Client: The target is a peptidase inhibitor from Streptomycetaceae, possibly a single domain of it: MTTGFFGAALALAPAAQAGAASATGYDNCASGWICFYSEKDGGGQKCQWSGNSTDTRSQCSWMRAGTNTRSVYNHTGSRFHYYHGINYTNRIGSTTAGNRGNLAGTYTIGSLCAGSCPG

The starting antibody Fv is: VH: QVQLVQSGAEVKKPGASVKVSCKASGYIFTYDKISWVRQAPGQGIEWMGWILPDGTLTNYAQKVQGRVTMTTDRSTSTAYMDLRSLRSDDTAVYYCARNENNEDYADSTSYAFDVWGQGTTVTVSS VL: DVVMTQSPLSLPVTLGQPASISCRSSQSLLDPDGDSYLNWFQQRPGQSPRRLIYKASNRDSGVPDRFSGSGSGTDFTLKISRVEAEDVGFYYCMQDYETPYTFGGGTKVEIK

Predicted complex (target, then binder):
């Protein structure tokens, strides 16, 4: 895994998009990104990351507002783990590289980590 | 029923290339990864990599990196594995296998290798 | 890379008797949610592999209930409660925790 060697600037680019999410499902999740959606089947509002985040709520307005995450597309080469709390606390689950689909929809996400991650 | 059907046996000389096909049927060929593995005679099983059916992402094992190209043709629901610069130790049965993506449960463990092709014997000899 | 070690390499068993195959990984396969990313496959003579068990203990559809998987983290076991003639072949464990996905060396089950 060497994709993180694009330089620190790419690692700083993962920020929540402020804007209307696509209604066409997962098509707006480009390769290299993990995308989380406020509705099932890639619907609603989207926030995306290309690497770890210790506090997704600071970067994603609908996560900060307490909206449960309902679908995900991990369009990266690494498994991503996501957590209810910030700083990788209260682990929820993971999505393997290349997979997409619906989540239980019963939780909010506070942090996420690619690859080798804390329990 | 889900099936993966592979192309027939190949005999190649060292330095040549081989392209093995894997035609999927019985499911929608869109979002489940296709993995390629191989099994040398009398040996265990070695993973070579996977590809997303839309071609946007591949993941290759280091041992074959630089010599392998995996592609798909969505119009025929077919995955391909092209292995170049063949050596005698590439002699093996090559399998494709599906990594099922369960779009209902993306926050749980994925289902690896739930369906396998019948295998394609590739023999590399001078 | 995660190294998967199976034992025994050869397992002669008597029809109707139990069989047990061990698999050990060089690092934990445990997801924090309690799942272990360990799978078991059967390869009958002349056939492609068939998945028996996923997530360490979940039996695949159509797999007889005499097959069971157990274990967590680094140590896993596949059991056949009563071996039948059709169970002859090779058995492999495989981890899908991280790439490269890796297999154990295999266990040959045969009737003695």
């Amino acid at each position: 895994m060497t994709t993180g060697f694009f330089g620190a600037a790419l690692a700083l680019a993962p920020a929540a998009q402020a804007g209307a999410a696509s209604a066409t499902g997962y098509d707006n999740c480009a390769s290299g990104w993990i995308c989380f959606y406020s509705e099932k089947d890639g619907g609603g509002q989207k926030c995306q990351w290309s690497g770890n985040s210790t506090d997704t709520r600071s970067q994603c307005s609908w996560m900060r507002a307490g909206t449960n995450t309902r679908s995900v597309y991990n369009h990266t080469g690494s498994r991503f783990h996501y957590y209810h709390g910030i700083n990788y606390t209260n682990r929820i689950g993971s999505t393997t590289a290349g997979n997409r689909g619906n989540l239980a929809g019963t939780y909010t996400i506070g942090s996420l980590c690619a690859g080798s991650c804390p329990g | 029923q889900v099936q993966l059907v592979q192309s027939g046996a190949e005999v190649k000389k060292p330095g040549a290339s081989v392209k093995v096909s894997c035609k999927a049927s019985g499911y929608i060929f869109t979002y489940d990864k296709i993995s390629w593995v191989r099994q040398a005679p009398g040996q265990g099983i070695e993973w070579m990599g996977w590809i997303l059916p839309d071609g946007t992402l591949t993941n290759y094992a280091q041992k074959v990196q630089g010599r392998v190209t995996m592609t798909t043709d969505r119009s025929t629901s077919t995955a391909y594995m092209d292995l170049r610069s063949l050596r005698s130790d590439d002699t093996a049965v090559y399998y494709c296998a599906r990594n099922e993506n369960n779009e209902d449960y993306a926050d749980s463990t994925s289902y690896a290798f739930d369906v396998w092709g019948q295998g394609t014997t590739v023999t590399v000899s001078s | 890379d995660v190294v998967m070690t199976q034992s025994p390499l050869s397992l002669p068993v008597t029809l109707g008797q139990p069989a047990s195959i061990s698999c050990r990984s060089s690092q934990s396969l445990l997801d924090p949610d309690g799942d272990s990313y360990l799978n078991w496959f059967q390869q009958r003579p002349g056939q492609s592999p068939r998945r028996l068990i996923y997530k360490a203990s979940n039996r695949d559809s159509g797999v007889p209930d005499r097959f069971s998987g157990s274990g967590s983290g680094t140590d896993f076991t596949l059991k056949i409660s009563r071996v039948e003639a059709e169970d002859v072949g090779f058995y492999y464990c495989m981890q899908d925790y991280e790439t490269p996905y890796t297999f154990g060396g295999g266990t040959k089950v045969e009737i003695k």

Consultant: All structures and binding effects here are computed predictions, not laboratory measurements.

Client: Numbering sequentially along the heavy chain (HC) and light chain (LC), HC N102 grazes target R100. HC D107 lies against target Y82 and L103 and hydrogen-bonds to Y107 and the A104 backbone. Rate HC N102H + D107F as positive, negative or null for affinity.

Consultant: Strongly negative, most likely. The candidate has no reliable predicted placement. Phenylalanine cannot make the aspartate's hydrogen bonds, which may matter, but the two swaps cannot be separated.

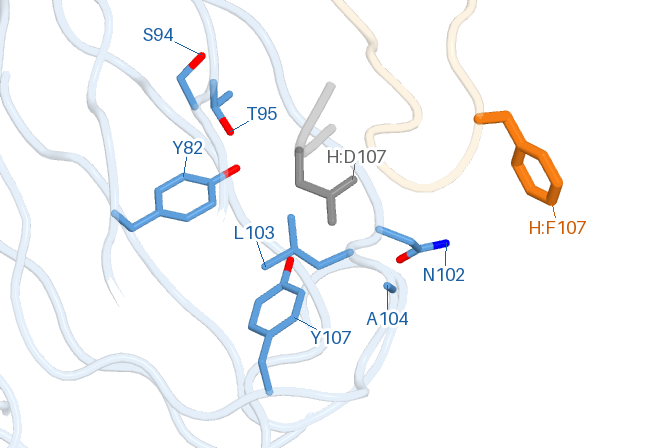
HC D107F, laid onto the earlier design's pose near target Y82, L103, A104 and Y107, with the old side chain gray, the new one orange and the target blue. Dashes in these pictures mark polar contacts in a single prediction; only those that persist from model to model count as bonds in the text.

Client: HC E100 only brushes target N99. Is HC E100Y likely to hurt the interaction?

Consultant: No, it is predicted to help, and this candidate becomes the incumbent. The tyrosine makes no lasting contact with the target, so contacts don't explain the gain.

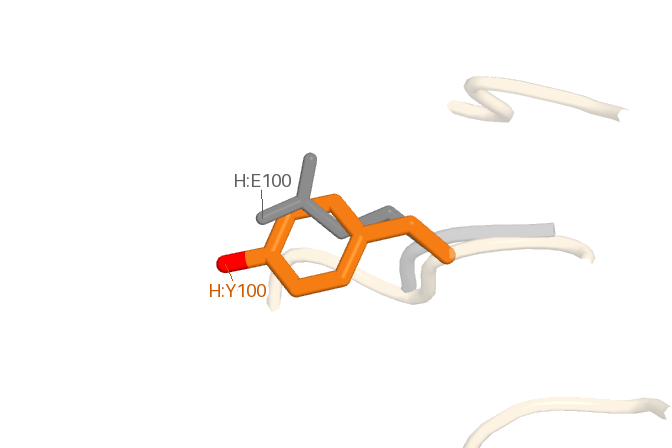
HC E100Y, with no target residue close enough to draw.

Client: In CDR-H3, HC Y105 skims target N102, and HC S108 skims target S94. Does the HC Y105F + S108Y variant lose affinity?

Consultant: Yes, the predicted loss is large. Both contacts stay marginal and offer no explanation. Removing a hydroxyl or adding bulk might disturb the loop's own shape.

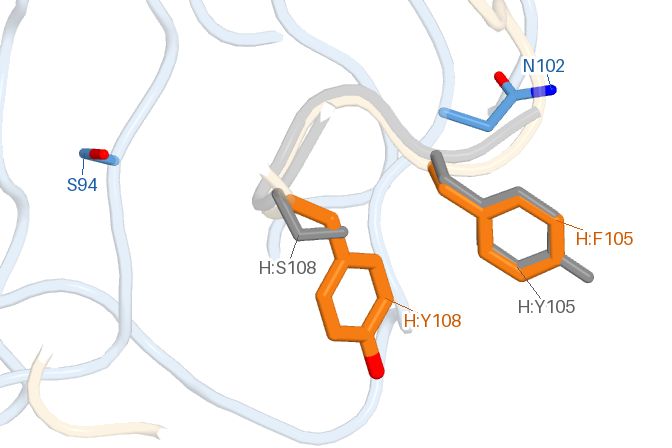
HC Y105F + S108Y with target S94 and N102.

Client: HC L52, in CDR-H2, rests on target G98. Does HC L52K improve complementarity?

Consultant: No, predicted binding worsens sharply, and the complex has no dependable arrangement. Glycine exposes the target's backbone to close packing, which probably suits a compact hydrophobic group better than a long, charged one.

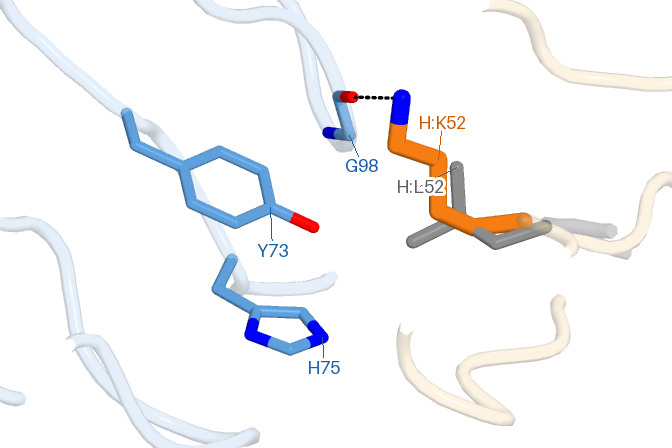
HC L52K with target Y73, H75 and G98.

Client: HC L57 sits against target H75 and T76. How do you rate HC L57F for affinity?

Consultant: Very negative, most likely. Where the antibody sits becomes uncertain. Phenylalanine is still hydrophobic, but its broad, rigid ring may not fit the leucine's space.

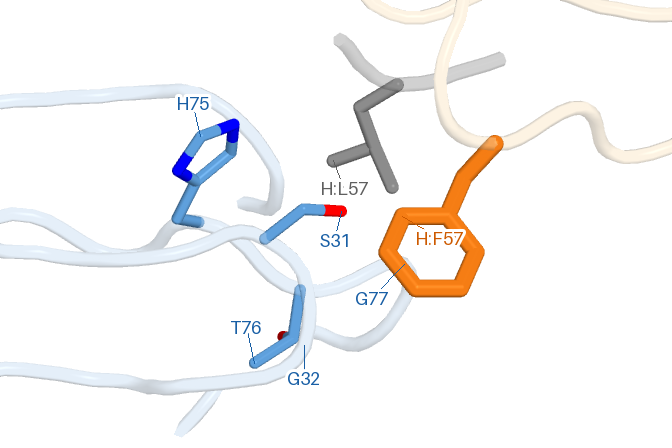
HC L57F with target S31, G32, H75, T76 and G77.

Client: HC K33 hydrogen-bonds to the target A97 backbone. HC E103 lies along target R100, forms a salt bridge with it, and bonds backbone to backbone with target N102. Would HC K33A + E103K hurt the interaction?

Consultant: Yes, it likely does. HC A33 has no steady contact, and HC K103 keeps only the backbone bond. HC Y31 and N101 also lose contacts with target R100. The missing A97 bond and a positive charge near that arginine are both plausible causes.

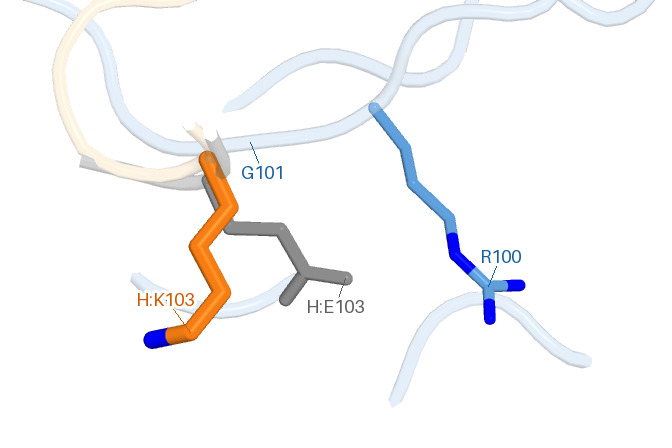
HC E103K with target R100 and G101.

Client: HC E103 still has that salt bridge in the incumbent, and LC T99 just reaches target G77. Does HC E103P + LC T99N lose affinity?

Consultant: No, it gains predicted affinity, and both swaps carry forward. HC P103 gives up the salt bridge but keeps the backbone bond to target N102. LC N99 hydrogen-bonds to the target G77 backbone, and LC Y97 now leans on target R79. Proline may stiffen the loop while asparagine adds a polar anchor, though neither can be credited alone.

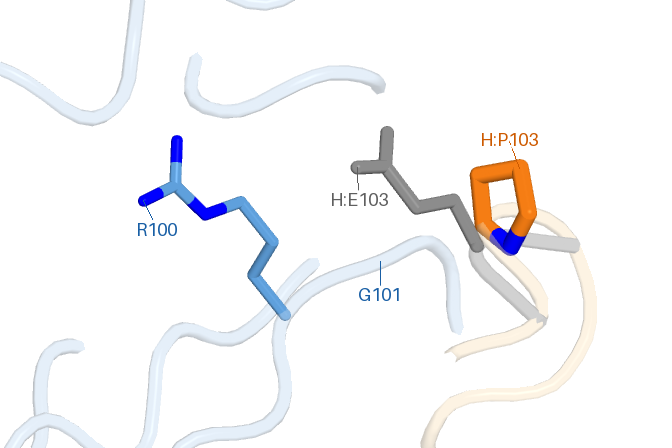
HC E103P with target R100 and G101.

Client: Does HC L57Y improve on the leucine's fit against target H75 and T76?

Consultant: No, computed binding is much worse. Tyrosine keeps those contacts, reaches target G32 and G77, and bonds to the G32 backbone. HC D107 also gains a backbone bond to target S94. But hydrogen bonds disappear from HC T56 to target S31, HC N59 to target G77, and LC D31 to target S94. The ring seems to make room by displacing other contacts.

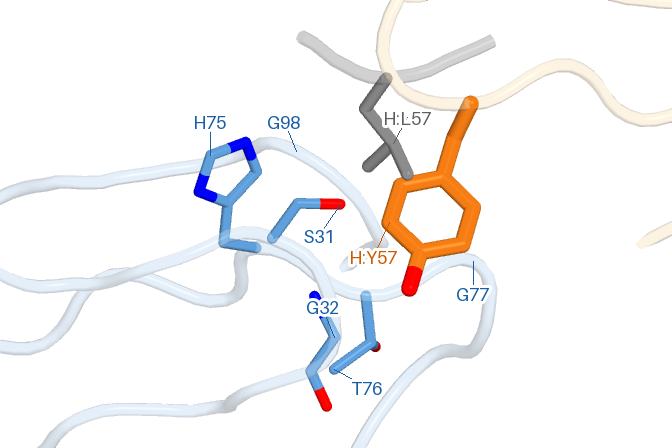
HC L57Y with target S31, G32, H75, T76 and G77.

Client: With HC L52 on target G98 and HC N102 at the fringe of target R100, rate HC L52I + N102D.

Consultant: Negative, most likely. Isoleucine still covers target G98, and the aspartate forms no salt bridge with target R100. HC N101 even gains a hydrogen bond to target N99, so the contacts leave the decline unexplained.

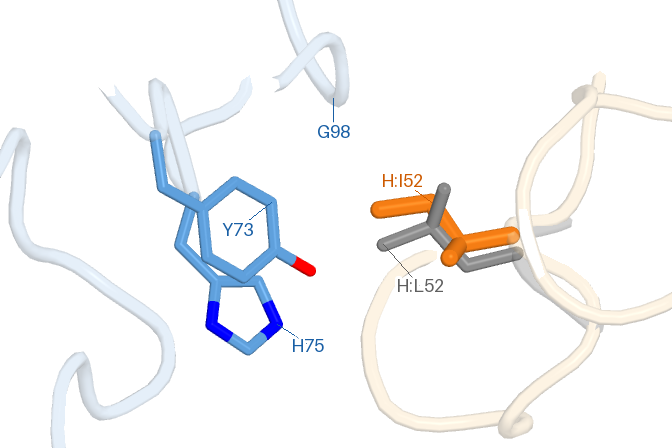
HC L52I with target Y73, H75 and G98.

Client: HC N59 hydrogen-bonds to the target G77 backbone, and HC D107 to target A104 and Y107, beside Y82 and L103. Is HC N59P + D107F likely to do harm?

Consultant: Yes, it is expected to weaken binding. The proline loses touch with the target. Phenylalanine nestles among target Y82, I92, G93, L103 and Y107, and HC A106 now meets target L103. The ring can evidently be accommodated, but the extra packing may not repay the hydrogen bonds lost at both positions.

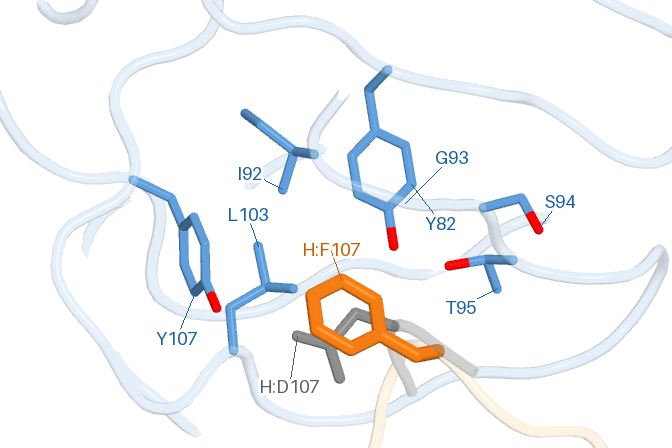
HC D107F with target Y82, I92, G93, L103 and Y107.

Client: LC P32, in CDR-L1, lies over target R91 and G93, and HC L52 over target G98. Does HC L52I + LC P32V lose affinity?

Consultant: Yes, affinity is predicted to fall. Isoleucine keeps target G98, while valine holds target R91 but lets go of G93. Proline may shape the loop to this strand, though the paired swap leaves that uncertain.

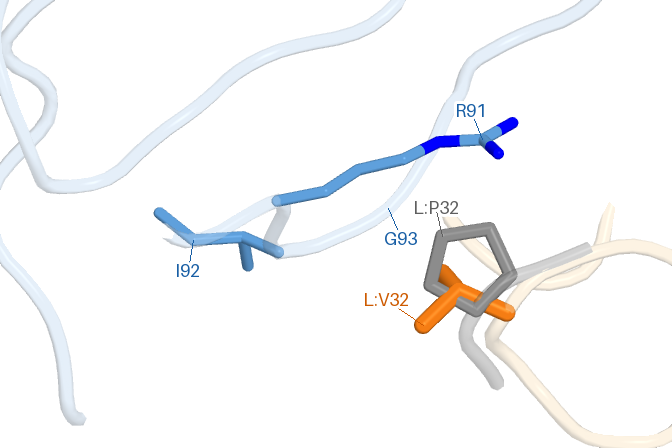
LC P32V with target R91, I92 and G93.

Client: HC P53 has no stable target contact, while its neighbor HC L52 meets target G98. Does HC L52I + P53A improve complementarity?

Consultant: Yes, predicted binding improves, and this is the new incumbent. Isoleucine stays on target G98, and alanine stays clear of the target. HC N101 gains packing against target R100, while HC T56 loses its backbone bond to target S31. Removing proline may let CDR-H2 settle differently. HC L52I also appears in two weaker candidates, so its own effect is unknown.

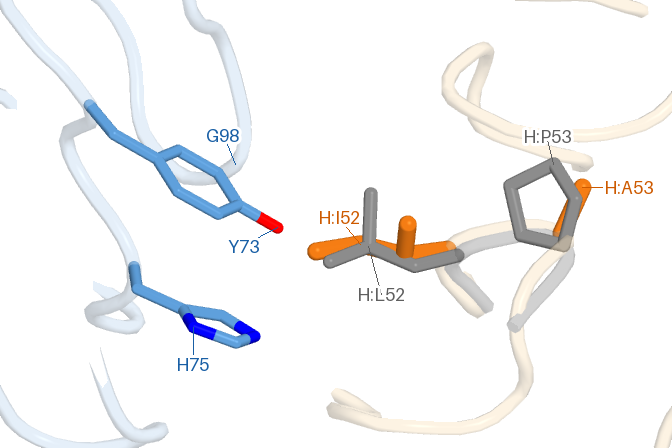
HC L52I + P53A with target Y73, H75 and G98.

Client: HC L57 remains against target H75 and T76. Is HC L57K positive, negative or null?

Consultant: Negative, most likely. Lysine keeps both contacts and hydrogen-bonds to target S31, and LC Y97 picks up target H81. The drop is smaller than with either ring, perhaps because a flexible chain adapts more easily, yet leucine's compact shape still seems to fit best.

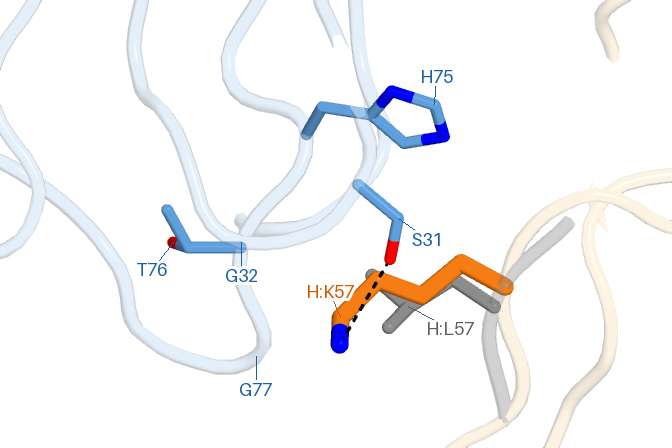
HC L57K with target S31, G32, H75, T76 and G77.

Client: LC E98, in CDR-L3, lightly brushes target G115 and S116. Would LC E98T hurt the interaction?

Consultant: Yes, it likely hurts. The shorter threonine makes no sustained contact, although LC Y97 gains target H81. Such small changes don't clearly account for the result.

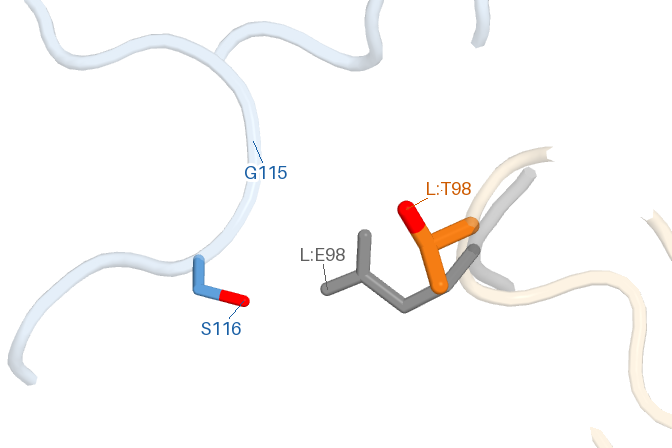
LC E98T with target G115 and S116.

Client: HC N101 presses against target N99 and R100 and hydrogen-bonds to the R100 backbone. Does the HC N101V variant lose affinity?

Consultant: Yes, a great deal in the prediction. Valine touches the same residues but cannot make the side-chain hydrogen bond, and LC D96 loses its backbone bond to target R79. The target's backbone here probably needs a polar partner.

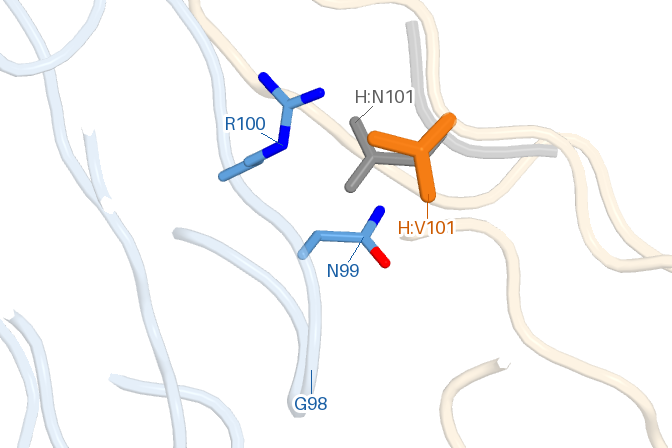
HC N101V with target G98, N99 and R100.

Client: HC Y31, in CDR-H1, leans on target R100. Does HC Y31W improve complementarity?

Consultant: Yes, modelled binding improves, and the swap is kept. Tryptophan spans target R100 and Y26 and adds a backbone hydrogen bond to R100. That arginine also gains a backbone bond from HC T30 and a salt bridge with HC D54, while losing its packing with HC N101. The larger ring may hold it where these partners can reach it.

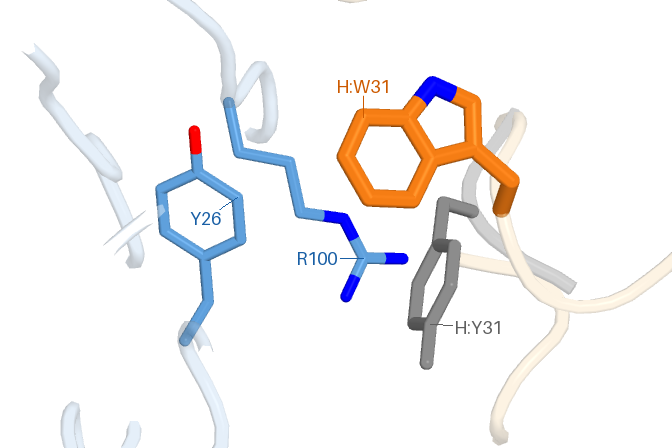
HC Y31W with target Y26 and R100.

Client: Which design is best overall?

Consultant: The one carrying HC Y31W + L52I + P53A + E100Y + E103P + LC T99N. It is predicted to bind far better than the start, with a confidently modelled interface. Its sequence is: VH: QVQLVQSGAEVKKPGASVKVSCKASGYIFTWDKISWVRQAPGQGIEWMGWIIADGTLTNYAQKVQGRVTMTTDRSTSTAYMDLRSLRSDDTAVYYCARNYNNPDYADSTSYAFDVWGQGTTVTVSS VL: DVVMTQSPLSLPVTLGQPASISCRSSQSLLDPDGDSYLNWFQQRPGQSPRRLIYKASNRDSGVPDRFSGSGSGTDFTLKISRVEAEDVGFYYCMQDYENPYTFGGGTKVEIK

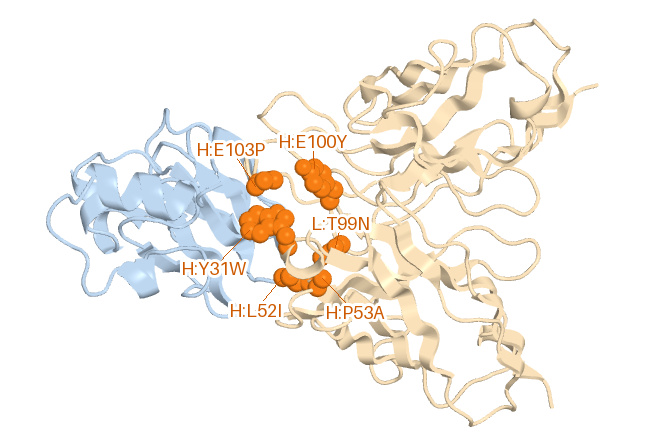
The whole final complex, with the target pale blue, the binder pale orange and side chains that differ from the start as orange spheres.

Client: What does this target want from a binder?

Consultant: The predictions favor a close fit along target A97 to A104, much of it to the backbone. Around target R100, they favor a large aromatic at HC 31, an acid at HC 54 and a hydrogen-bonding amide at HC 101. HC K33 bonds to target A97 and N99, while HC P103 and A106 pair with the target N102 backbone. Aspartate at HC 107 supplies hydrogen bonds to target A104 and Y107.

Branched hydrophobic side chains are favored at HC 52, over target G98, and at HC 57, against target H75 and T76. Asparagines at HC 59 and LC 99 anchor the target G77 backbone. LC D31, P32 and Y97 offer charge, shape and an aromatic ring to the patch around target R79 and R91.

The predictions argue against rings at HC 57, lysine at HC 52 or 57, threonine at LC 98, and trading backbone-directed hydrogen bonds for hydrophobic packing. Extra contacts alone do not ensure better predicted binding, and positions that hardly reach the target can still matter.